# Side-chain replacements in a minibinder against a phage gp6-like head-tail connector protein

The target was the phage gp6-like head-tail connector protein from Eubacteriales.

Target sequence: MKKEVLMSLLKQDLNRTGVTLDDDYLSALIQAAISRLVRQGIRLENNEEYQILIVGTAAWMYRKRINGEAMPMYLRAMRNDILVSQKMRVVGTYDG

Starting binder sequence: SEEELREVKNEVKDKNVEELLEDAPELSDKQIEQEIKDIAKSLGLDEKELKKEVKEKLKERRAQ

In silico complex, binder last:
């Protein structure tokens, strides 16, 4: 997972492109977002869907600390859909 | 199969509920109710049954 791409996308989401003042904090949020997703049981893959999920989660964590924003439903739905999909693949290989 | 999907959704629901229980000390009752609604909607679950489950688990956690 390329941290430079995630940082760029997070800054774009937060409208902070080109700003470097908060880079250490934003980097920590990306890591916290990854950790939170792993605790839920998600196997992170390197594609656009997982980039959106990580960046969206980090952006939400940033916003909730400032204004108390609840987790957006699109993120919860995306995360749960991915979890269900990954677990269904394991069940489908039951005898293997 | 529909039975396998139901079992998988229940496992995912358990993960979402555990996350909510961990966050609950920082949440108002209104925020907890909204999280329950969102979890149920995202997994196609009965909101009233999920609310009952979460409230029972909150009581257990606080009763120690």
């Amino acid at each position: 997972m390329k941290k430079e791409v995630l940082m760029s996308l997070l800054k774009q989401d937060l409208n902070r492109t080109g700003v470097t003042l908060d880079d250490d904090y934003l980097s920590a949020l990306i890591q916290a977002a990854i950790s939170r997703l792993v605790r839920q049981g998600i196997r992170l893959e390197n594609n656009e869907e997982y980039q959106i999920l990580i960046v969206g989660t980090a952006a939400w964590m940033y916003r909730k600390r400032i204004n108390g924003e609840a987790m957006p439903m699109y993120l919860r739905a995306m995360r749960n859909d991915i979890l269900v999909s990954q677990k269904m693949r394991v069940v489908g290989t039951y005898d293997g | 199969s529909e039975e396998e999907l139901r079992e998988v959704k229940n496992e995912v629901k358990d993960k979402n509920v555990e996350e909510l229980l961990e966050d609950a000390p920082e949440l108002s009752d209104k925020q907890i109710e909204q999280e329950i609604k969102d979890i149920a909607k995202s997994l196609g679950l009965d909101e009233k049954e999920l609310k009952k489950e979460v409230k029972e688990k909150l009581k257990e956690r606080r009763a120690q």

All structures and binding effects were predicted computationally, and none was measured.

## E35L

The first mutant carried E35L in binder helix 2, where the glutamate had formed a salt bridge with target R76. Predicted binding was improved, and this mutant became the reference. Leucine only grazed target A70, M71 and R76, suggesting that an uncharged side chain suited this partly nonpolar patch better than an acid.

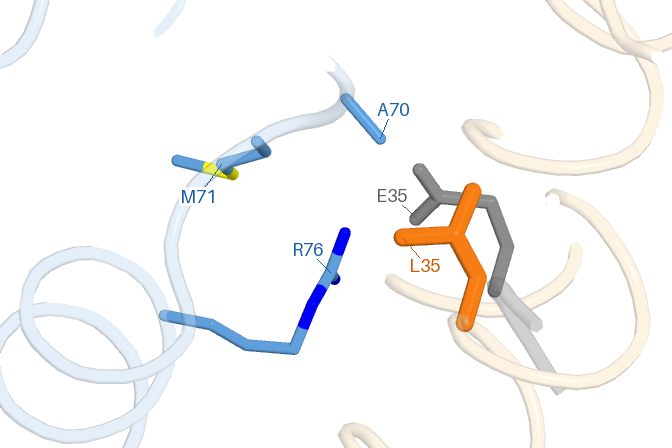
E35L beside target A70, M71 and R76, with the old side chain gray, the new one orange and target residues blue. Only one of the repeated predictions is pictured each time, with dashes for its possible hydrogen bonds; a bond that most other predictions lack is treated as absent in the text.

## K15A + E19T + S42G

In helix 1, binder K15 had made a backbone hydrogen bond to target Q40, while E19 touched Q40 and paired with target R36, R76 and R79. Binder S42 had hydrogen-bonded to target N80. Replacing all three greatly reduced predicted binding. No reliable pose emerged; losing the acid amid three arginines was a plausible cause, but was not tested alone.

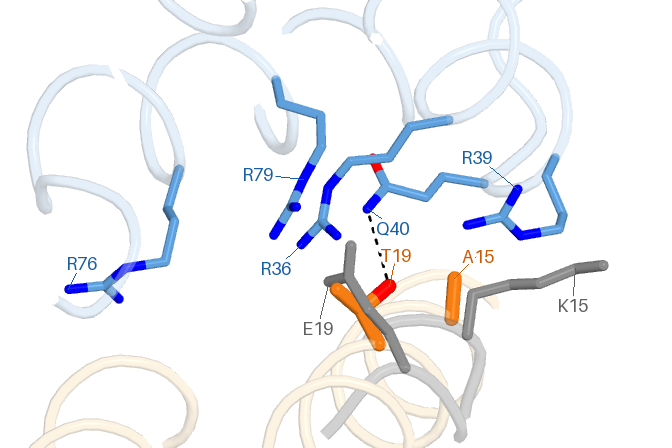
E19T and K15A with target R36, R39, Q40, R76 and R79.

## L35I

L35I replaced the binder leucine that lightly touched target A70, M71 and R76. Predicted binding was essentially unchanged, and leucine was retained. Isoleucine brushed only R76, so the other two faint contacts probably contributed little.

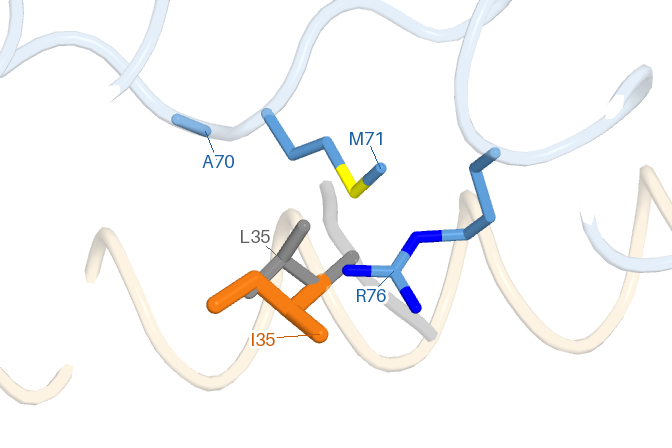
L35I near target A70, M71 and R76.

## N16S + D38K + I39A

Binder N16 had hydrogen-bonded to target R76 and N80, while binder D38 and I39 rested against target M73 and R76, respectively. With all three replaced, predicted binding was sharply reduced. The binder could not be placed with confidence. Shortening two neighbors of R76 and adding a positive charge nearby may each have contributed.

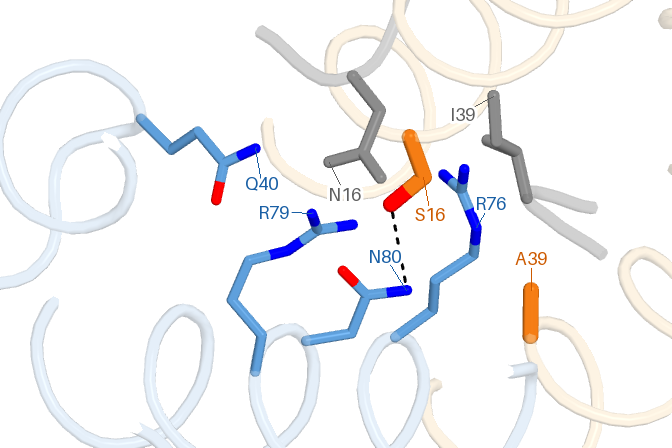
N16S and I39A with target Q40, R76, R79 and N80.

## E22K + S42A

This mutant altered binder E22, which paired with target R39, and S42, which hydrogen-bonded to target N80. A large reduction in predicted binding followed, with no trustworthy pose. Lysine could repel R39 and alanine lacks the hydroxyl for N80, but these possible effects could not be separated.

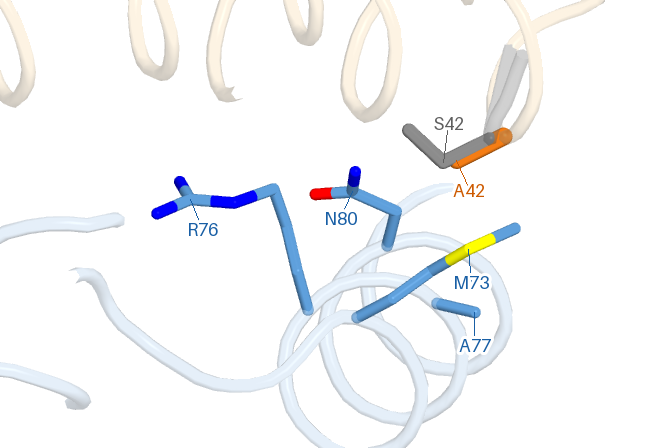
S42A with target M73, R76, A77 and N80.

## V12T + I39F

Binder V12 had nestled among target N80, L83, V84 and K87, and binder I39 had lain against target R76. The double replacement greatly reduced predicted binding and left the pose uncertain. Threonine may have been too polar for its largely hydrophobic site, or phenylalanine too bulky beside R76.

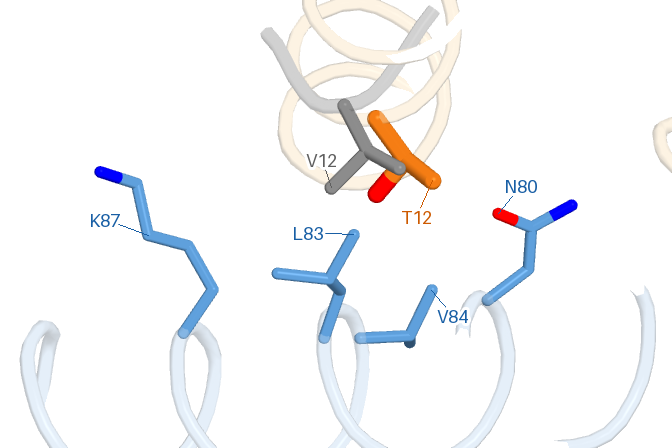
V12T among target N80, L83, V84 and K87.

## K30E + Q34E

Neither K30 nor Q34, both in binder helix 2, had touched the target consistently. When both became glutamate, predicted binding was reduced. The new residues also lacked persistent contacts, leaving the result unexplained by the interface.

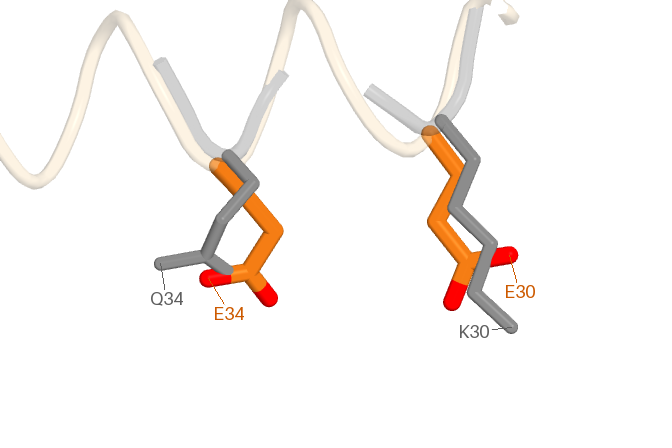
K30E and Q34E, with no target residue close enough to be drawn.

## D38W

D38W put a large aromatic ring where the binder aspartate had leaned on target M73. Predicted binding was strongly reduced. Tryptophan reached target M73, R76 and A77, and binder E11, N16 and E19 gained contacts. However, binder N16 and I39 lost their hold on R76, and K15 lost its bond to target Q40. The ring may have disturbed the fit around R76.

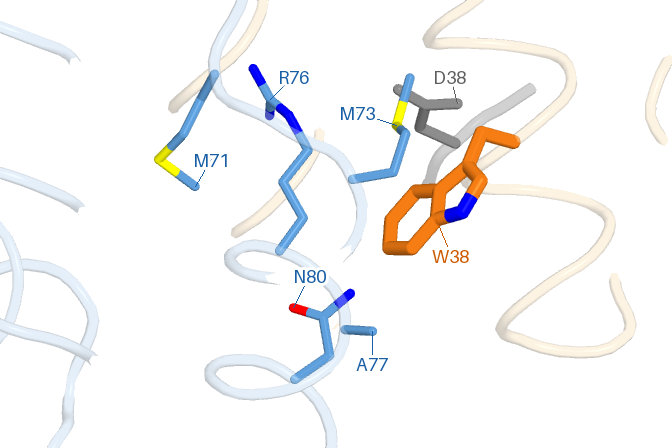
D38W with target M71, M73, R76, A77 and N80.

## L35F

Phenylalanine replaced binder L35, which had skimmed target A70, M71 and R76. This mutant showed reduced predicted binding. The ring settled against R76 while binder I39 lost contact with it, suggesting that the two side chains competed for space.

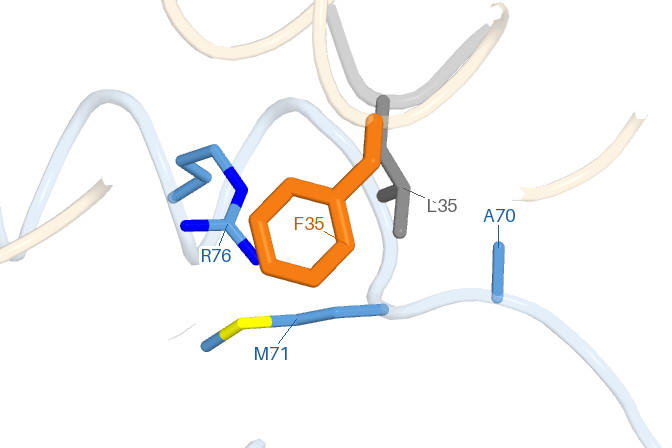
L35F beside target A70, M71 and R76.

## D38E

D38E lengthened the binder side chain next to target M73 by one methylene. Predicted binding was greatly reduced. Glutamate still touched M73, so the contacts offered no explanation. Together with D38W, the result suggested little tolerance for a larger residue here.

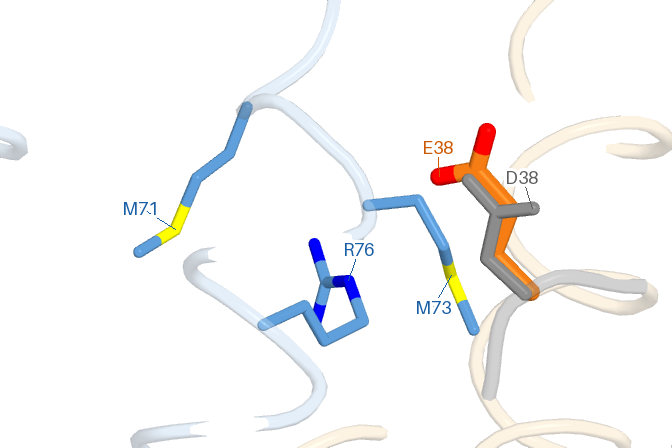
D38E with target M71, M73 and R76.

## S42N

Binder S42, hydrogen-bonded to target N80, was changed to asparagine. The replacement reduced predicted binding. Asparagine bonded to target N80 and D81 and touched A77, and binder N16 gained a bond to target R79. However, binder L43 lost contact with N80, and binder E4 approached the like-charged target D95. The larger side chain may have shifted the binder unfavorably.

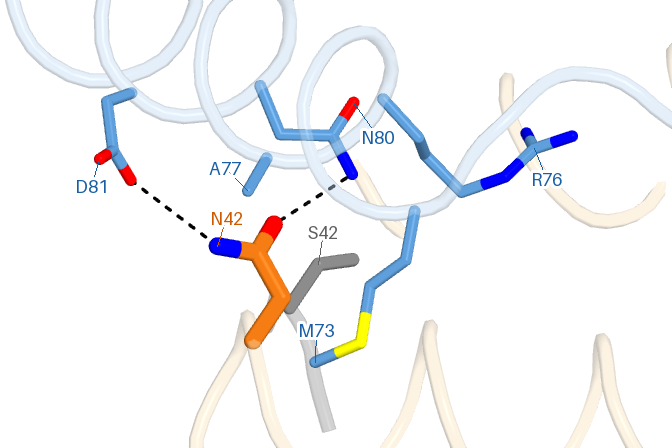
S42N with target M73, R76, A77, N80 and D81.

## N16Q + E19Y

Binder N16 had bonded to target R76 and N80, and binder E19 had formed salt bridges with target R36, R76 and R79. Predicted binding of the double mutant was much reduced, and no dependable pose was obtained. A longer amide and the loss of the negative charge could both have disrupted this polar network.

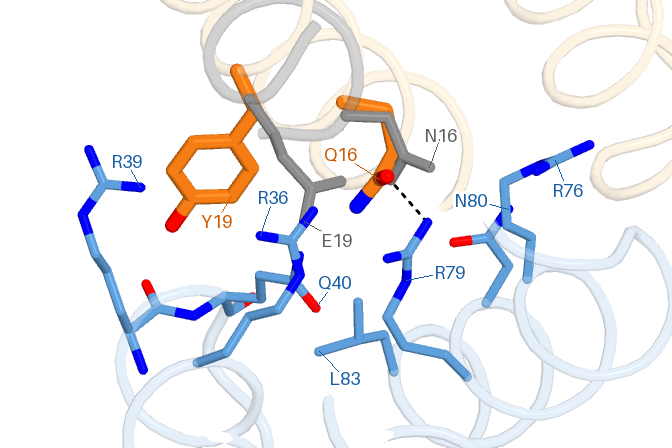
E19Y and N16Q with target R36, R39, Q40, R76, R79, N80 and L83.

## Q31R + L35H

Binder Q31 had hydrogen-bonded to the backbone of target G68, and L35 had lightly contacted target A70, M71 and R76. Together, the replacements reduced predicted binding substantially. Arginine kept the G68 bond, while histidine touched A70 and bonded to R76. These contacts did not account for the loss, and neither replacement was tested separately.

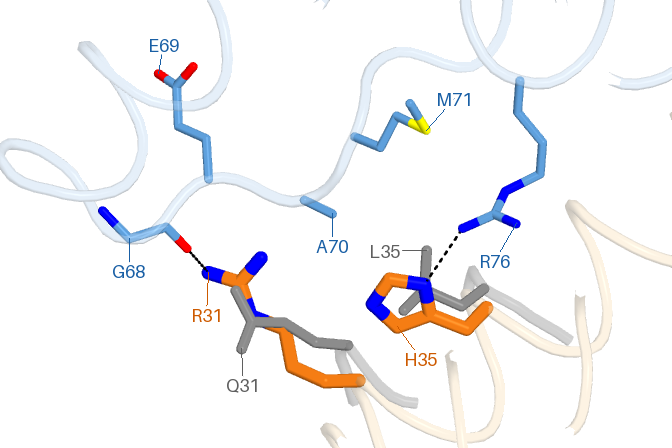
L35H and Q31R with target G68, E69, A70, M71 and R76.

## E4K + L27F

Binder E4 had rested on target V91, whereas L27, in the loop after helix 1, had made no lasting target contact. Predicted binding was improved, and both replacements entered the reference. Lysine kept the V91 contact, and phenylalanine reached target K64 and A70. The ring's added packing, a more suitable charge near target D95, or both may have helped.

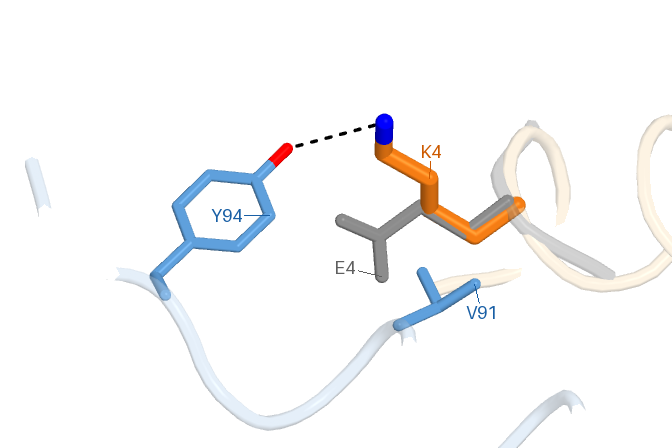
E4K with target V91 and Y94.

## Q31L

Q31L exchanged the binder amide that bonded to the backbone of target G68 for a hydrocarbon side chain. Relative to the new reference, predicted binding was reduced. Leucine touched target E69 and A70, but binder F27 lost A70 and binder E26 lost its salt bridge to target K64. The G68 bond had probably helped position this end of the binder.

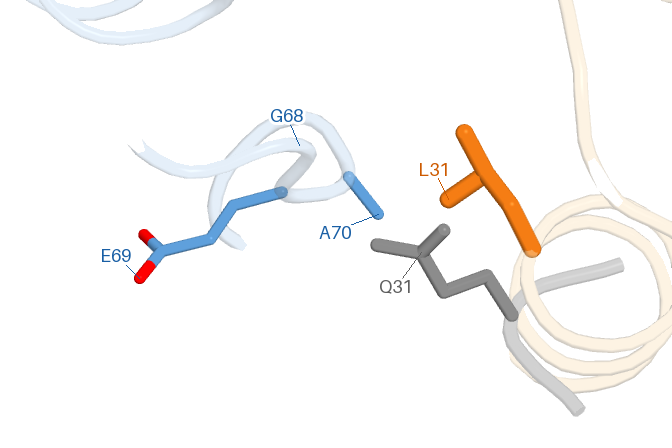
Q31L beside target G68, E69 and A70.

## K15Q + D23E + L35Q

In the reference, binder K15 made a backbone hydrogen bond to target Q40, D23 paired with target R36, and L35 lay against target A70. The triple replacement improved predicted binding and was carried forward.

Binder Q15 bonded to the Q40 backbone, and the longer E23 reached both R36 and target K64. Binder Q35 kept the A70 contact while hydrogen-bonding to target R76 and the M71 backbone. Binder E11, E19 and S42 also gained contacts, although E19 packed less against R36 and E22 lost its salt bridge to target R39. The wider polar network probably helped, but no single replacement could be credited.

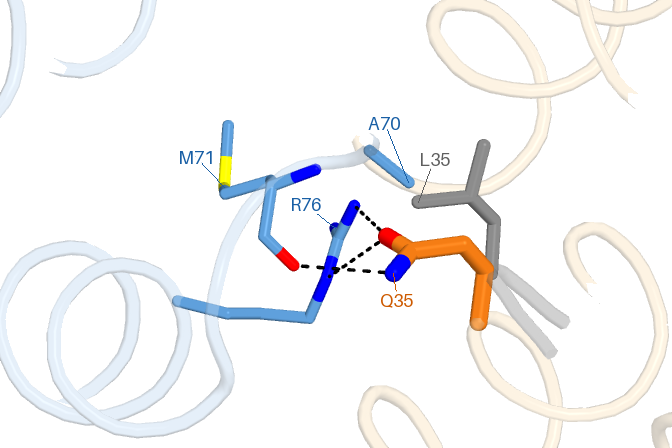
L35Q with target A70, M71 and R76.

## K41R

Arginine replaced binder K41, which lay against target M73. Predicted binding remained about the same, and lysine was kept. Arginine made the same contact, consistent with either long side chain offering methylene groups to the methionine.

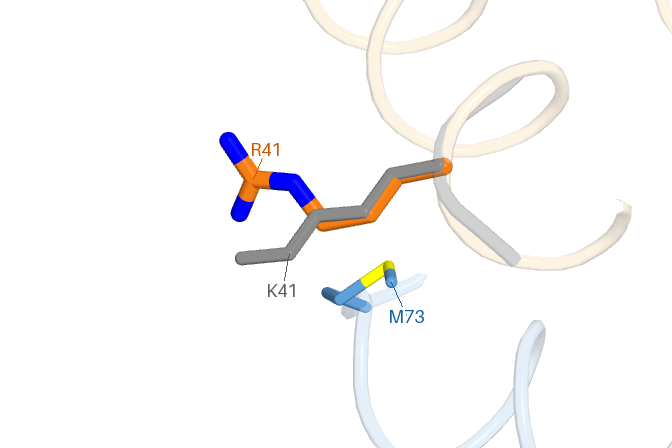
K41R beside target M73.

## Q35D

Binder Q35 had touched target A70 and hydrogen-bonded to target R76 and the M71 backbone. Changing it to aspartate greatly reduced predicted binding. Aspartate formed a salt bridge with R76 but made neither of the other contacts. The binder also lost the packing of E11 on target K87, the E26 salt bridge to target K64 and the F27 contact with A70. As with the original glutamate, pairing with R76 seemed not to compensate for placing an acid here.

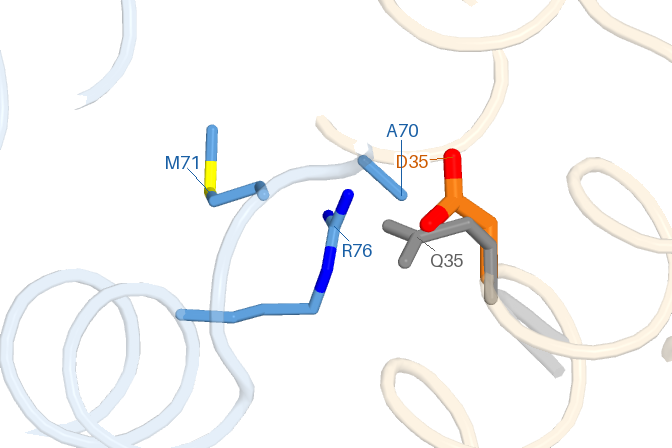
Q35D with target A70, M71 and R76.

## Final design and interface preferences

The best design was the K15Q + D23E + L35Q mutant, which differed from the starting binder by E4K + K15Q + D23E + L27F + E35Q. Its predicted binding was greatly improved over the start, and its interface was modelled with confidence.

Final binder sequence: SEEKLREVKNEVKDQNVEELLEEAPEFSDKQIEQQIKDIAKSLGLDEKELKKEVKEKLKERRAQ

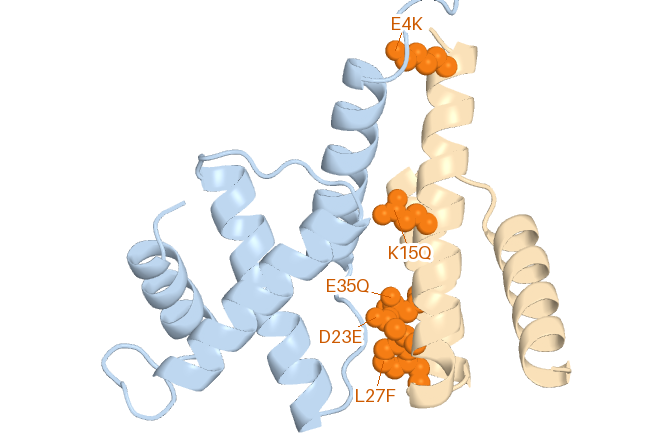
The final complex, with the target pale blue, the binder pale orange and side chains that differ from the start shown as orange spheres.

On binder helix 1, the predictions favored retaining nonpolar L5, V8 and V12 against the target surface formed by L83, V84, K87 and M88, although only V12 was varied. Binder N16 bonded to target R76 and N80, while acids at binder positions 11, 19, 23 and 26 met target K87, R36, R76, R79 and K64. At the edges, the favored design placed a lysine at position 4 near target V91 and D95, an amide at 15 by target Q40, and an aromatic ring at 27 against target K64 and A70. Evidence for these helix 1 and loop positions came from modelled contacts and combined replacements.

On binder helix 2, the predictions favored a hydrogen-bond donor at 31 for the target G68 backbone and a medium-sized, uncharged residue at 35, such as glutamine, leucine or isoleucine. They also favored the short D38 beside target M73 and the small S42 at target N80, while position 41 accepted lysine or arginine. They disfavored acids or phenylalanine at 35, larger side chains at 38 and 42, and paired glutamates at 30 and 34, even where a replacement added contacts.